# Mutating a minibinder against an epimerase

A lysine in a loop of the target offers a binder three things at once: a positive charge, a long side chain to lie against, and a backbone open to hydrogen bonding. The target is D-erythro-7,8-dihydroneopterin triphosphate epimerase from Marinilabiliaceae, and the binder has 92 residues. Every structure and binding effect here is computed, not measured.

Target: MGTLKIKNLLVRSNVGFEPHIRDYQQDLLVTISICYNSLLEEGSDDPKDAIDLNLMVKEIMGRAESGHFNLIEAFTRMILDTVLEEGRVDRAEVEVKKVKSIQFSGELSFSLSGTNG

Starting binder: SDDEEDALIGEVARIAKDKNMQELLELIRAYRRAGNDDERAQLLQQLIFEASNAADDDDEELEAAADMVLEIYAEVRRRIDERERERERERQ

Modelled complex:
Amino acid sequence: MGTLKIKNLLVRSNVGFEPHIRDYQQDLLVTISICYNSLLEEGSDDPKDAIDLNLMVKEIMGRAESGHFNLIEAFTRMILDTVLEEGRVDRAEVEVKKVKSIQFSGELSFSLSGTNG
Amino acid sequence: SDDEEDALIGEVARIAKDKNMQELLELIRAYRRAGNDDERAQLLQQLIFEASNAADDDDEELEAAADMVLEIYAEVRRRIDERERERERERQ
């Protein structure tokens, strides 16, 4: 089993249910870990055998920009579900962090894990 | 401030140079030439991503570089958001 990791992908989305928040996009840092059977890639060294991470990221960005989420948990679930649509993924973990502001020094993060099968 | 942003990006540039990371150096040059904050924000997003994903898990200097870029990004984003709030008020 191999692991691929995408760190600190900045994603903009509408996350929040308060009236003064839900019409504005926010910045979220997304980190994705993917476990999969990498034996084919290890042997073939052929780019055509690789998981298409660019397509996965493009789909995540599109769903985030067009979506509205009341809770960080729902936003994170959408990303995890998108990652798991790739059938080659055995297990995934998604972490979502809010981008810090000048007036907020703490960090809020939420993580979900899931499997295919 | 502009002075704080210049100091932070200068330190990121030093780290990128010490590690021979041409992709980061090119993004930093583009950031310095950017004509507006929207362009700056896009370049800073790319810088955060490249610094974060170029490092193996234990490269503390690249992690620090990514954090510095994130700090610059937060300030640039704050200016963009304030501009958008002003435009929204003017449209009512």

That lysine, target Lys7, belongs to a site that the binder meets mainly through helices 3 and 4. Residues are the binder's unless marked as the target's. Each trial mutates, and is judged against, the current lead, initially the starting binder. Only improvements carry forward.

## Trial 1: leucine in place of Asp56, methionine in place of Leu70

Problem: Do these loop and helix 4 mutations help?

Solution: They are predicted to be tolerated, without gain. Position 70 trades target Val99 for target Asn8 and Leu29, while the salt bridge to target Lys7 passes from Asp57 to Asp58. These exchanges may cancel out.

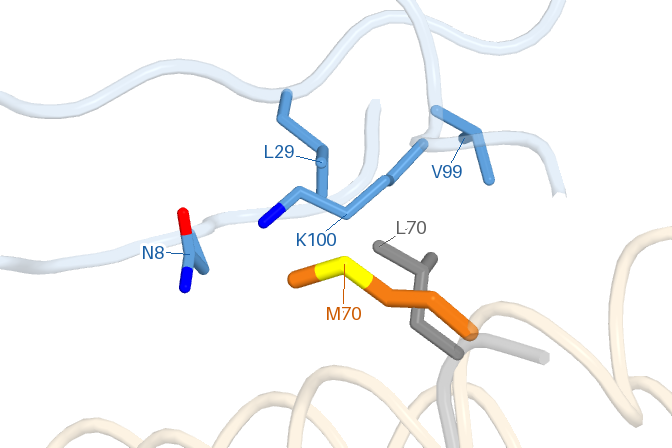
Methionine (orange) in place of Leu70 (gray), with target Asn8, Leu29 and Val99 (blue). Each close-up shows one of several predicted models, with close polar atoms joined by dashes; a bond that most other predictions lack is treated as absent in the text.

## Trial 2: alanine in place of Ser52, arginine in place of Ala74

Problem: What follows from mutating both interface helices?

Solution: The variant is predicted to bind worse and cannot be placed reliably. Ser52 lies against target Lys7 and Asn8, hydrogen-bonding to the latter. Losing its hydroxyl may matter, though Arg74 could contribute.

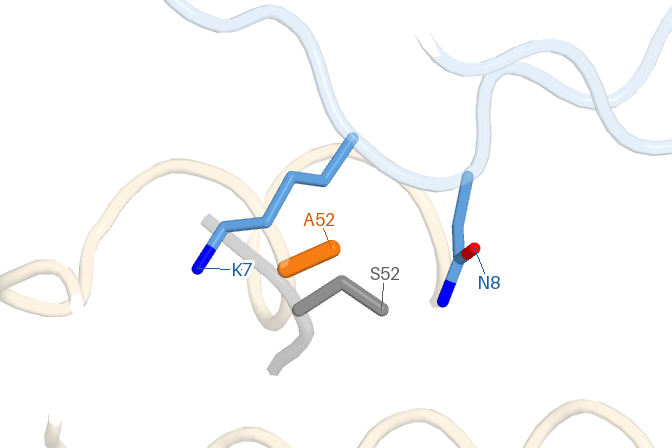
Alanine in place of Ser52, with target Lys7 and Asn8.

## Trial 3: leucine in place of Phe49, aspartate in place of Ser52

Problem: Can helix 3 lose a ring and gain a charge?

Solution: Binding is far less likely, by the model, which finds no convincing arrangement. Leucine may cover target Ile6 and Leu9 less fully than phenylalanine, but its effect is inseparable from the aspartate's.

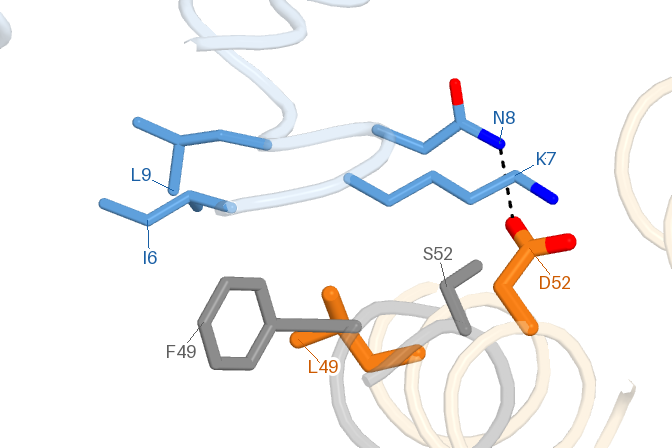
Leucine and aspartate in place of Phe49 and Ser52, with target Ile6 through Leu9.

## Trial 4: leucine in place of Ile48, phenylalanine in place of Ser52

Problem: Does a more hydrophobic helix 3 suit the site?

Solution: The pair is predicted to be very damaging, leaving the docking uncertain. Ile48 only grazes target Asn8 and Leu10, so crowding at Ser52's closer contact seems the likelier cause.

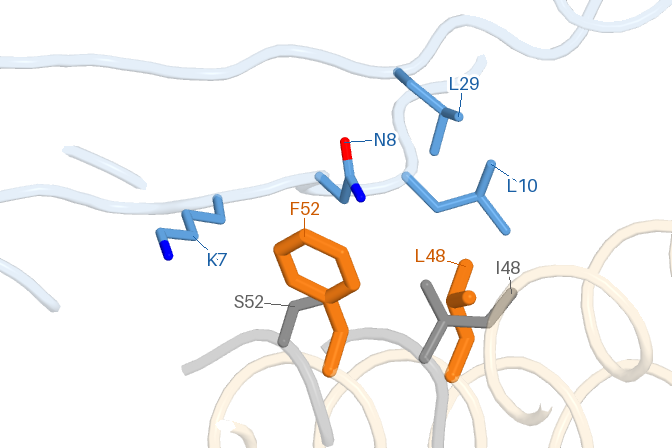
Leucine and phenylalanine in place of Ile48 and Ser52, with target Lys7, Asn8 and Leu10.

## Trial 5: glutamate in place of Ala74, glutamine in place of Arg77

Problem: How does a more negative helix 4 fare?

Solution: Predicted binding is about unchanged. Arg77's salt bridge to target Asp27 goes, but so does its like-charge encounter with target Arg12. Glu74 meets target Val99 and Asp81 pairs with target Arg12, perhaps evening the balance.

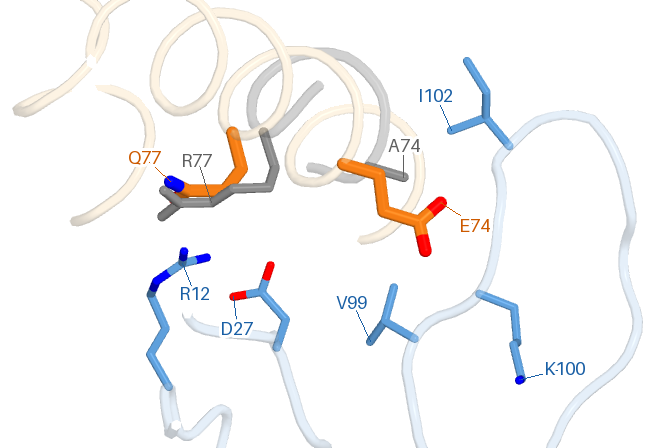
Glutamate and glutamine in place of Ala74 and Arg77, with target Arg12, Asp27 and Val99.

## Trial 6: lysine in place of Tyr73

Problem: What does a flexible cation do here on helix 4?

Solution: The variant is predicted to bind far worse, with no dependable placement. Tyrosine rests on target Leu10 and Asp27 and hydrogen-bonds to that aspartate. A complementary charge apparently cannot replace the ring and hydroxyl.

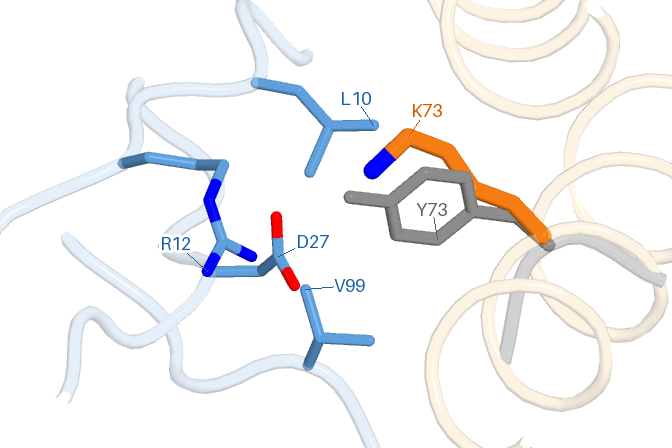
Lysine in place of Tyr73, overlaid on the earlier design's pose, with target Leu10 and Asp27.

## Trial 7: arginine in place of Gln45, proline in place of Asp56

Problem: What comes of a helix 3 cation and a stiffer loop?

Solution: The pair is predicted to be advantageous and enters the current lead. Arg45 keeps glutamine's contact with target Leu10 and adds a hydrogen bond to its backbone. Pro56, like aspartate, only brushes target Lys7, but might steady the loop.

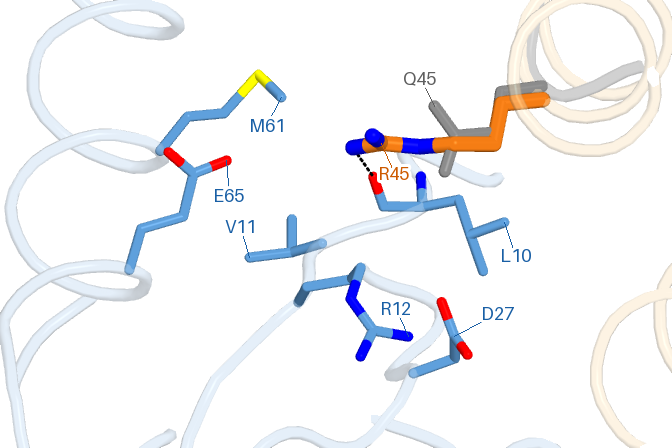
Arginine in place of Gln45, with target Leu10 and Met61.

## Trial 8: aspartate in place of Phe49

Problem: Does a small acid suit this helix 3 position?

Solution: It is predicted to be severely damaging, and no trustworthy complex emerges. Target Ile6 and Leu9, phenylalanine's nonpolar partners, probably offer nothing to repay stripping water from a carboxylate.

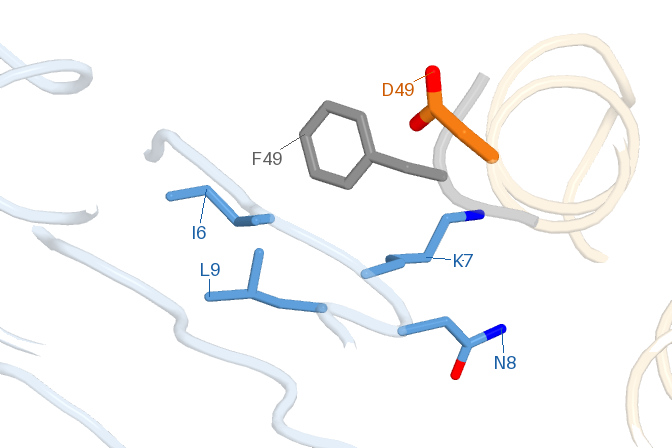
Aspartate in place of Phe49, with target Ile6 and Leu9.

## Trial 9: glutamate in place of Asn53

Problem: What if this helix 3 amide becomes an acid?

Solution: The design is far less likely to bind, by the model, and its placement is unresolved. Asn53 hydrogen-bonds to the backbone of target Lys7. Glutamate is longer and lacks a side-chain donor, which may outweigh any attraction to the lysine.

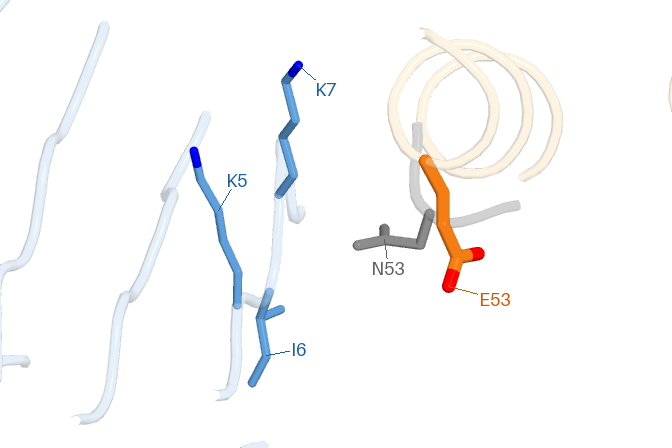
Glutamate in place of Asn53, with target Lys5 and Lys7.

## Trial 10: valine in place of Ala74

Problem: Does a little more bulk on helix 4 matter?

Solution: The variant is predicted to bind better and becomes the current lead. Alanine has no lasting contact, whereas valine just reaches target Val99 and Lys100. Such faint contacts hardly explain the gain.

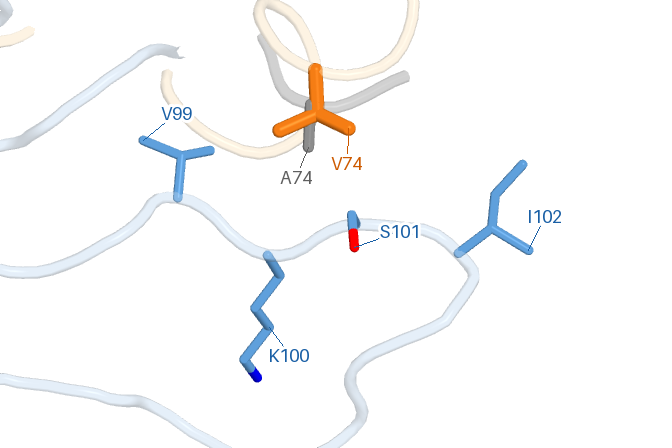
Valine in place of Ala74, with target Val99 and Lys100.

## Trial 11: methionine in place of Ile48, leucine in place of Tyr73

Problem: How do these nonpolar replacements on helices 3 and 4 perform?

Solution: Predicted binding is far worse, with no reliable docking. Tyrosine's hold on target Leu10 and Asp27 is the probable loss, as in trial 6, although Met48 is not tested alone.

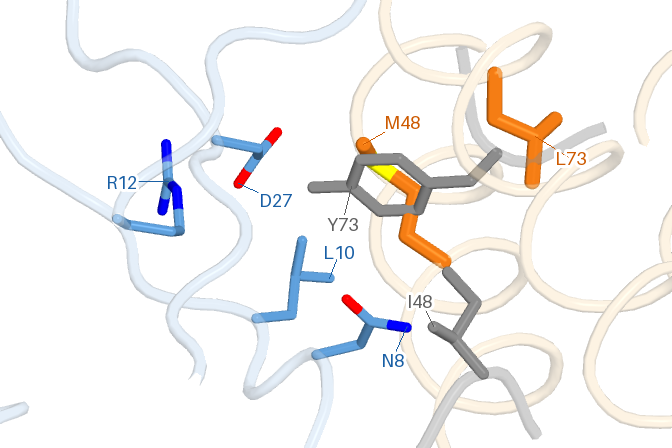
Methionine and leucine in place of Ile48 and Tyr73, with target Asn8, Leu10 and Asp27.

## Trial 12: glycine in place of Arg85

Problem: Is this side chain, late in helix 4, needed?

Solution: Its removal is predicted to be tolerated, but is not kept. A marginal contact with target Tyr24 disappears, as does Leu70's with target Val99, suggesting that neither is essential.

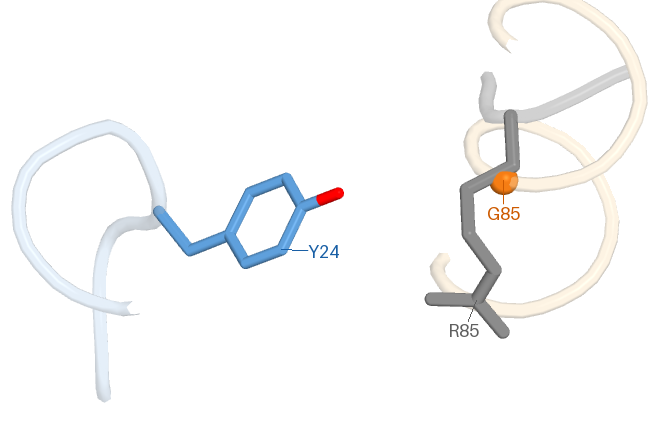
Glycine in place of Arg85, with target Tyr24.

## Trial 13: phenylalanine in place of Ala66, arginine in place of Glu88

Problem: What do a new ring and a reversed charge bring to helix 4?

Solution: Together they are predicted to be damaging. Neither original residue engages the target steadily, and of the replacements only Phe66 does, against target Asn8 and Leu29. The contacts leave the decline unexplained.

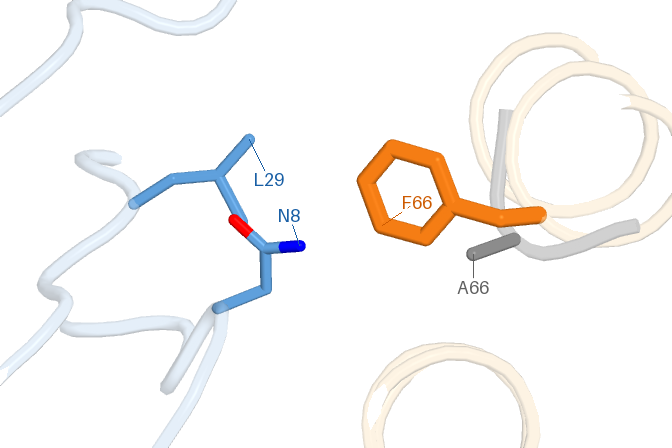
Phenylalanine in place of Ala66, with target Asn8 and Leu29.

## Trial 14: aspartate in place of Ser52, leucine in place of Pro56

Problem: How does this helix 3 acid fare alongside a loop mutation?

Solution: The variant is predicted to bind far worse. Asp52 still hydrogen-bonds to target Asn8, but loses serine's close packing and backbone hydrogen bond to target Lys7. Position 56 has no steady contact either way, though losing proline could alter the loop.

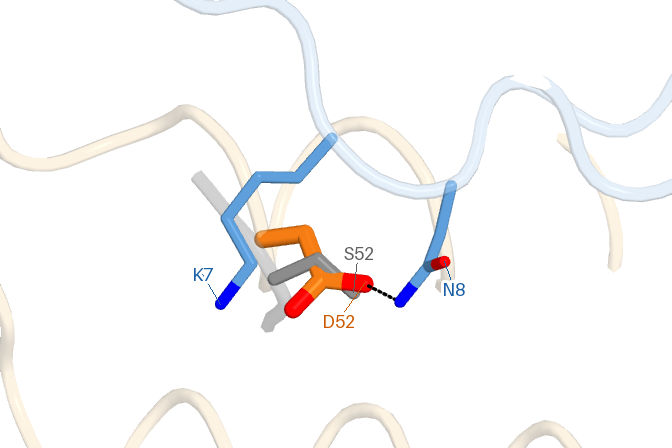
Aspartate in place of Ser52, with target Lys7 and Asn8.

## Trial 15: tyrosine in place of Asn53, glutamine in place of Asp57

Problem: What if helix 3 gains a ring and the loop loses a charge?

Solution: Binding is much less likely, by the model. Gone are the hydrogen bonds from Asn53 and Ser52 to target Lys7, and Asp57's salt bridges to target Lys5 and Lys7. Either mutation could be responsible.

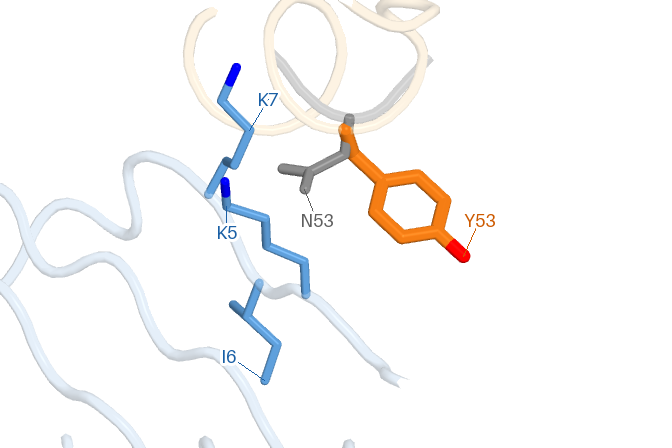
Tyrosine in place of Asn53, with target Lys5 and Lys7.

## Trial 16: glutamate in place of Gln42, glycine in place of Ala55

Problem: What comes of a helix 3 acid and a looser loop?

Solution: The design is predicted to bind better and becomes the current lead. Neither new residue holds the target, and Ala55's light touch on target Lys7 goes. Arg45 gains target Met61 while losing its hydrogen bond to target Leu10, so the benefit may be indirect.

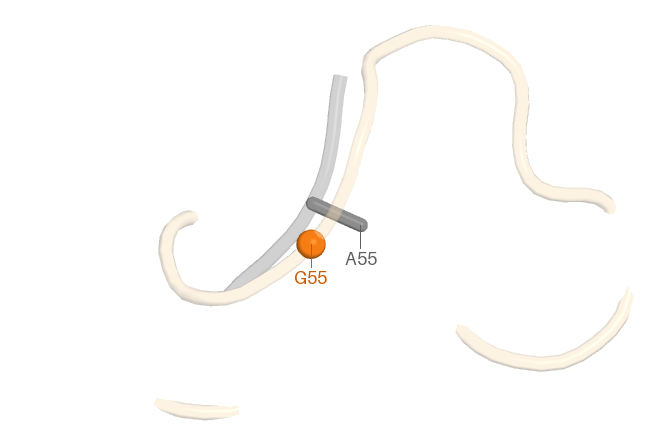
Glycine in place of Ala55, with no target residue near enough to draw.

## Trial 17: glutamine in place of Arg45, valine in place of Ile80

Problem: Does restoring glutamine on helix 3 while trimming helix 4 help?

Solution: Predicted binding worsens, despite new contacts from Asp81 to target Arg12 and Arg85 to target Tyr24. Gln45 keeps target Leu10 but loses target Met61, a plausible cause. Position 80 has no steady contact either way, yet cannot be excluded.

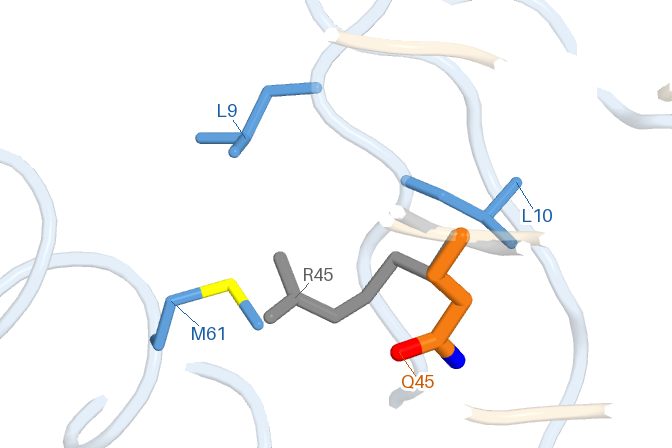
Glutamine in place of Arg45, with target Leu10 and Met61.

## The resulting design

The best design comes from trial 16 and is predicted to bind far better than the start, with a confidently modelled interface. It carries Glu42, Arg45, Gly55, Pro56 and Val74.

Final binder: SDDEEDALIGEVARIAKDKNMQELLELIRAYRRAGNDDERAELLRQLIFEASNAGPDDDEELEAAADMVLEIYVEVRRRIDERERERERERQ

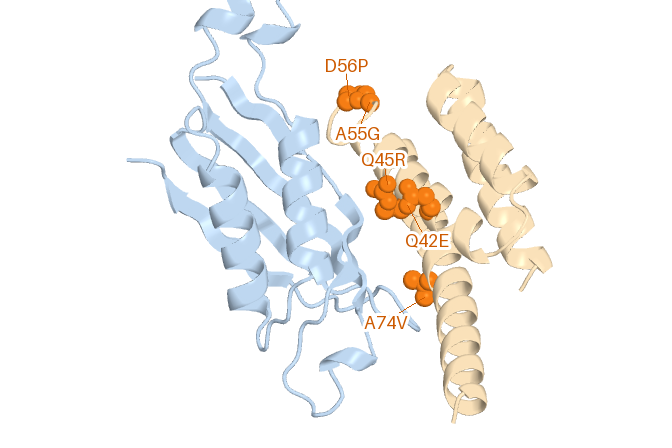
The final complex, with the target pale blue, the binder pale orange and mutated side chains as orange spheres.

## What this target wants

The predictions favor two aromatic anchors: Phe49 on target Ile6 and Leu9, and Tyr73 on target Leu10 with a hydrogen bond to target Asp27. Around target Lys7 and Asn8 they favor small, neutral hydrogen-bonders, Ser52 and Asn53, with Asp57 supplying negative charge from the loop.

They also favor valine at 74 and, though never tested singly, a long arginine at 45 reaching target Leu10 and Met61, along with Glu42, Gly55 and Pro56. Positions 70, 77 and 85 appear more forgiving. The predictions argue against losing either aromatic anchor, placing acids or bulky rings at 52 or 53, and assuming that an added contact is an improvement.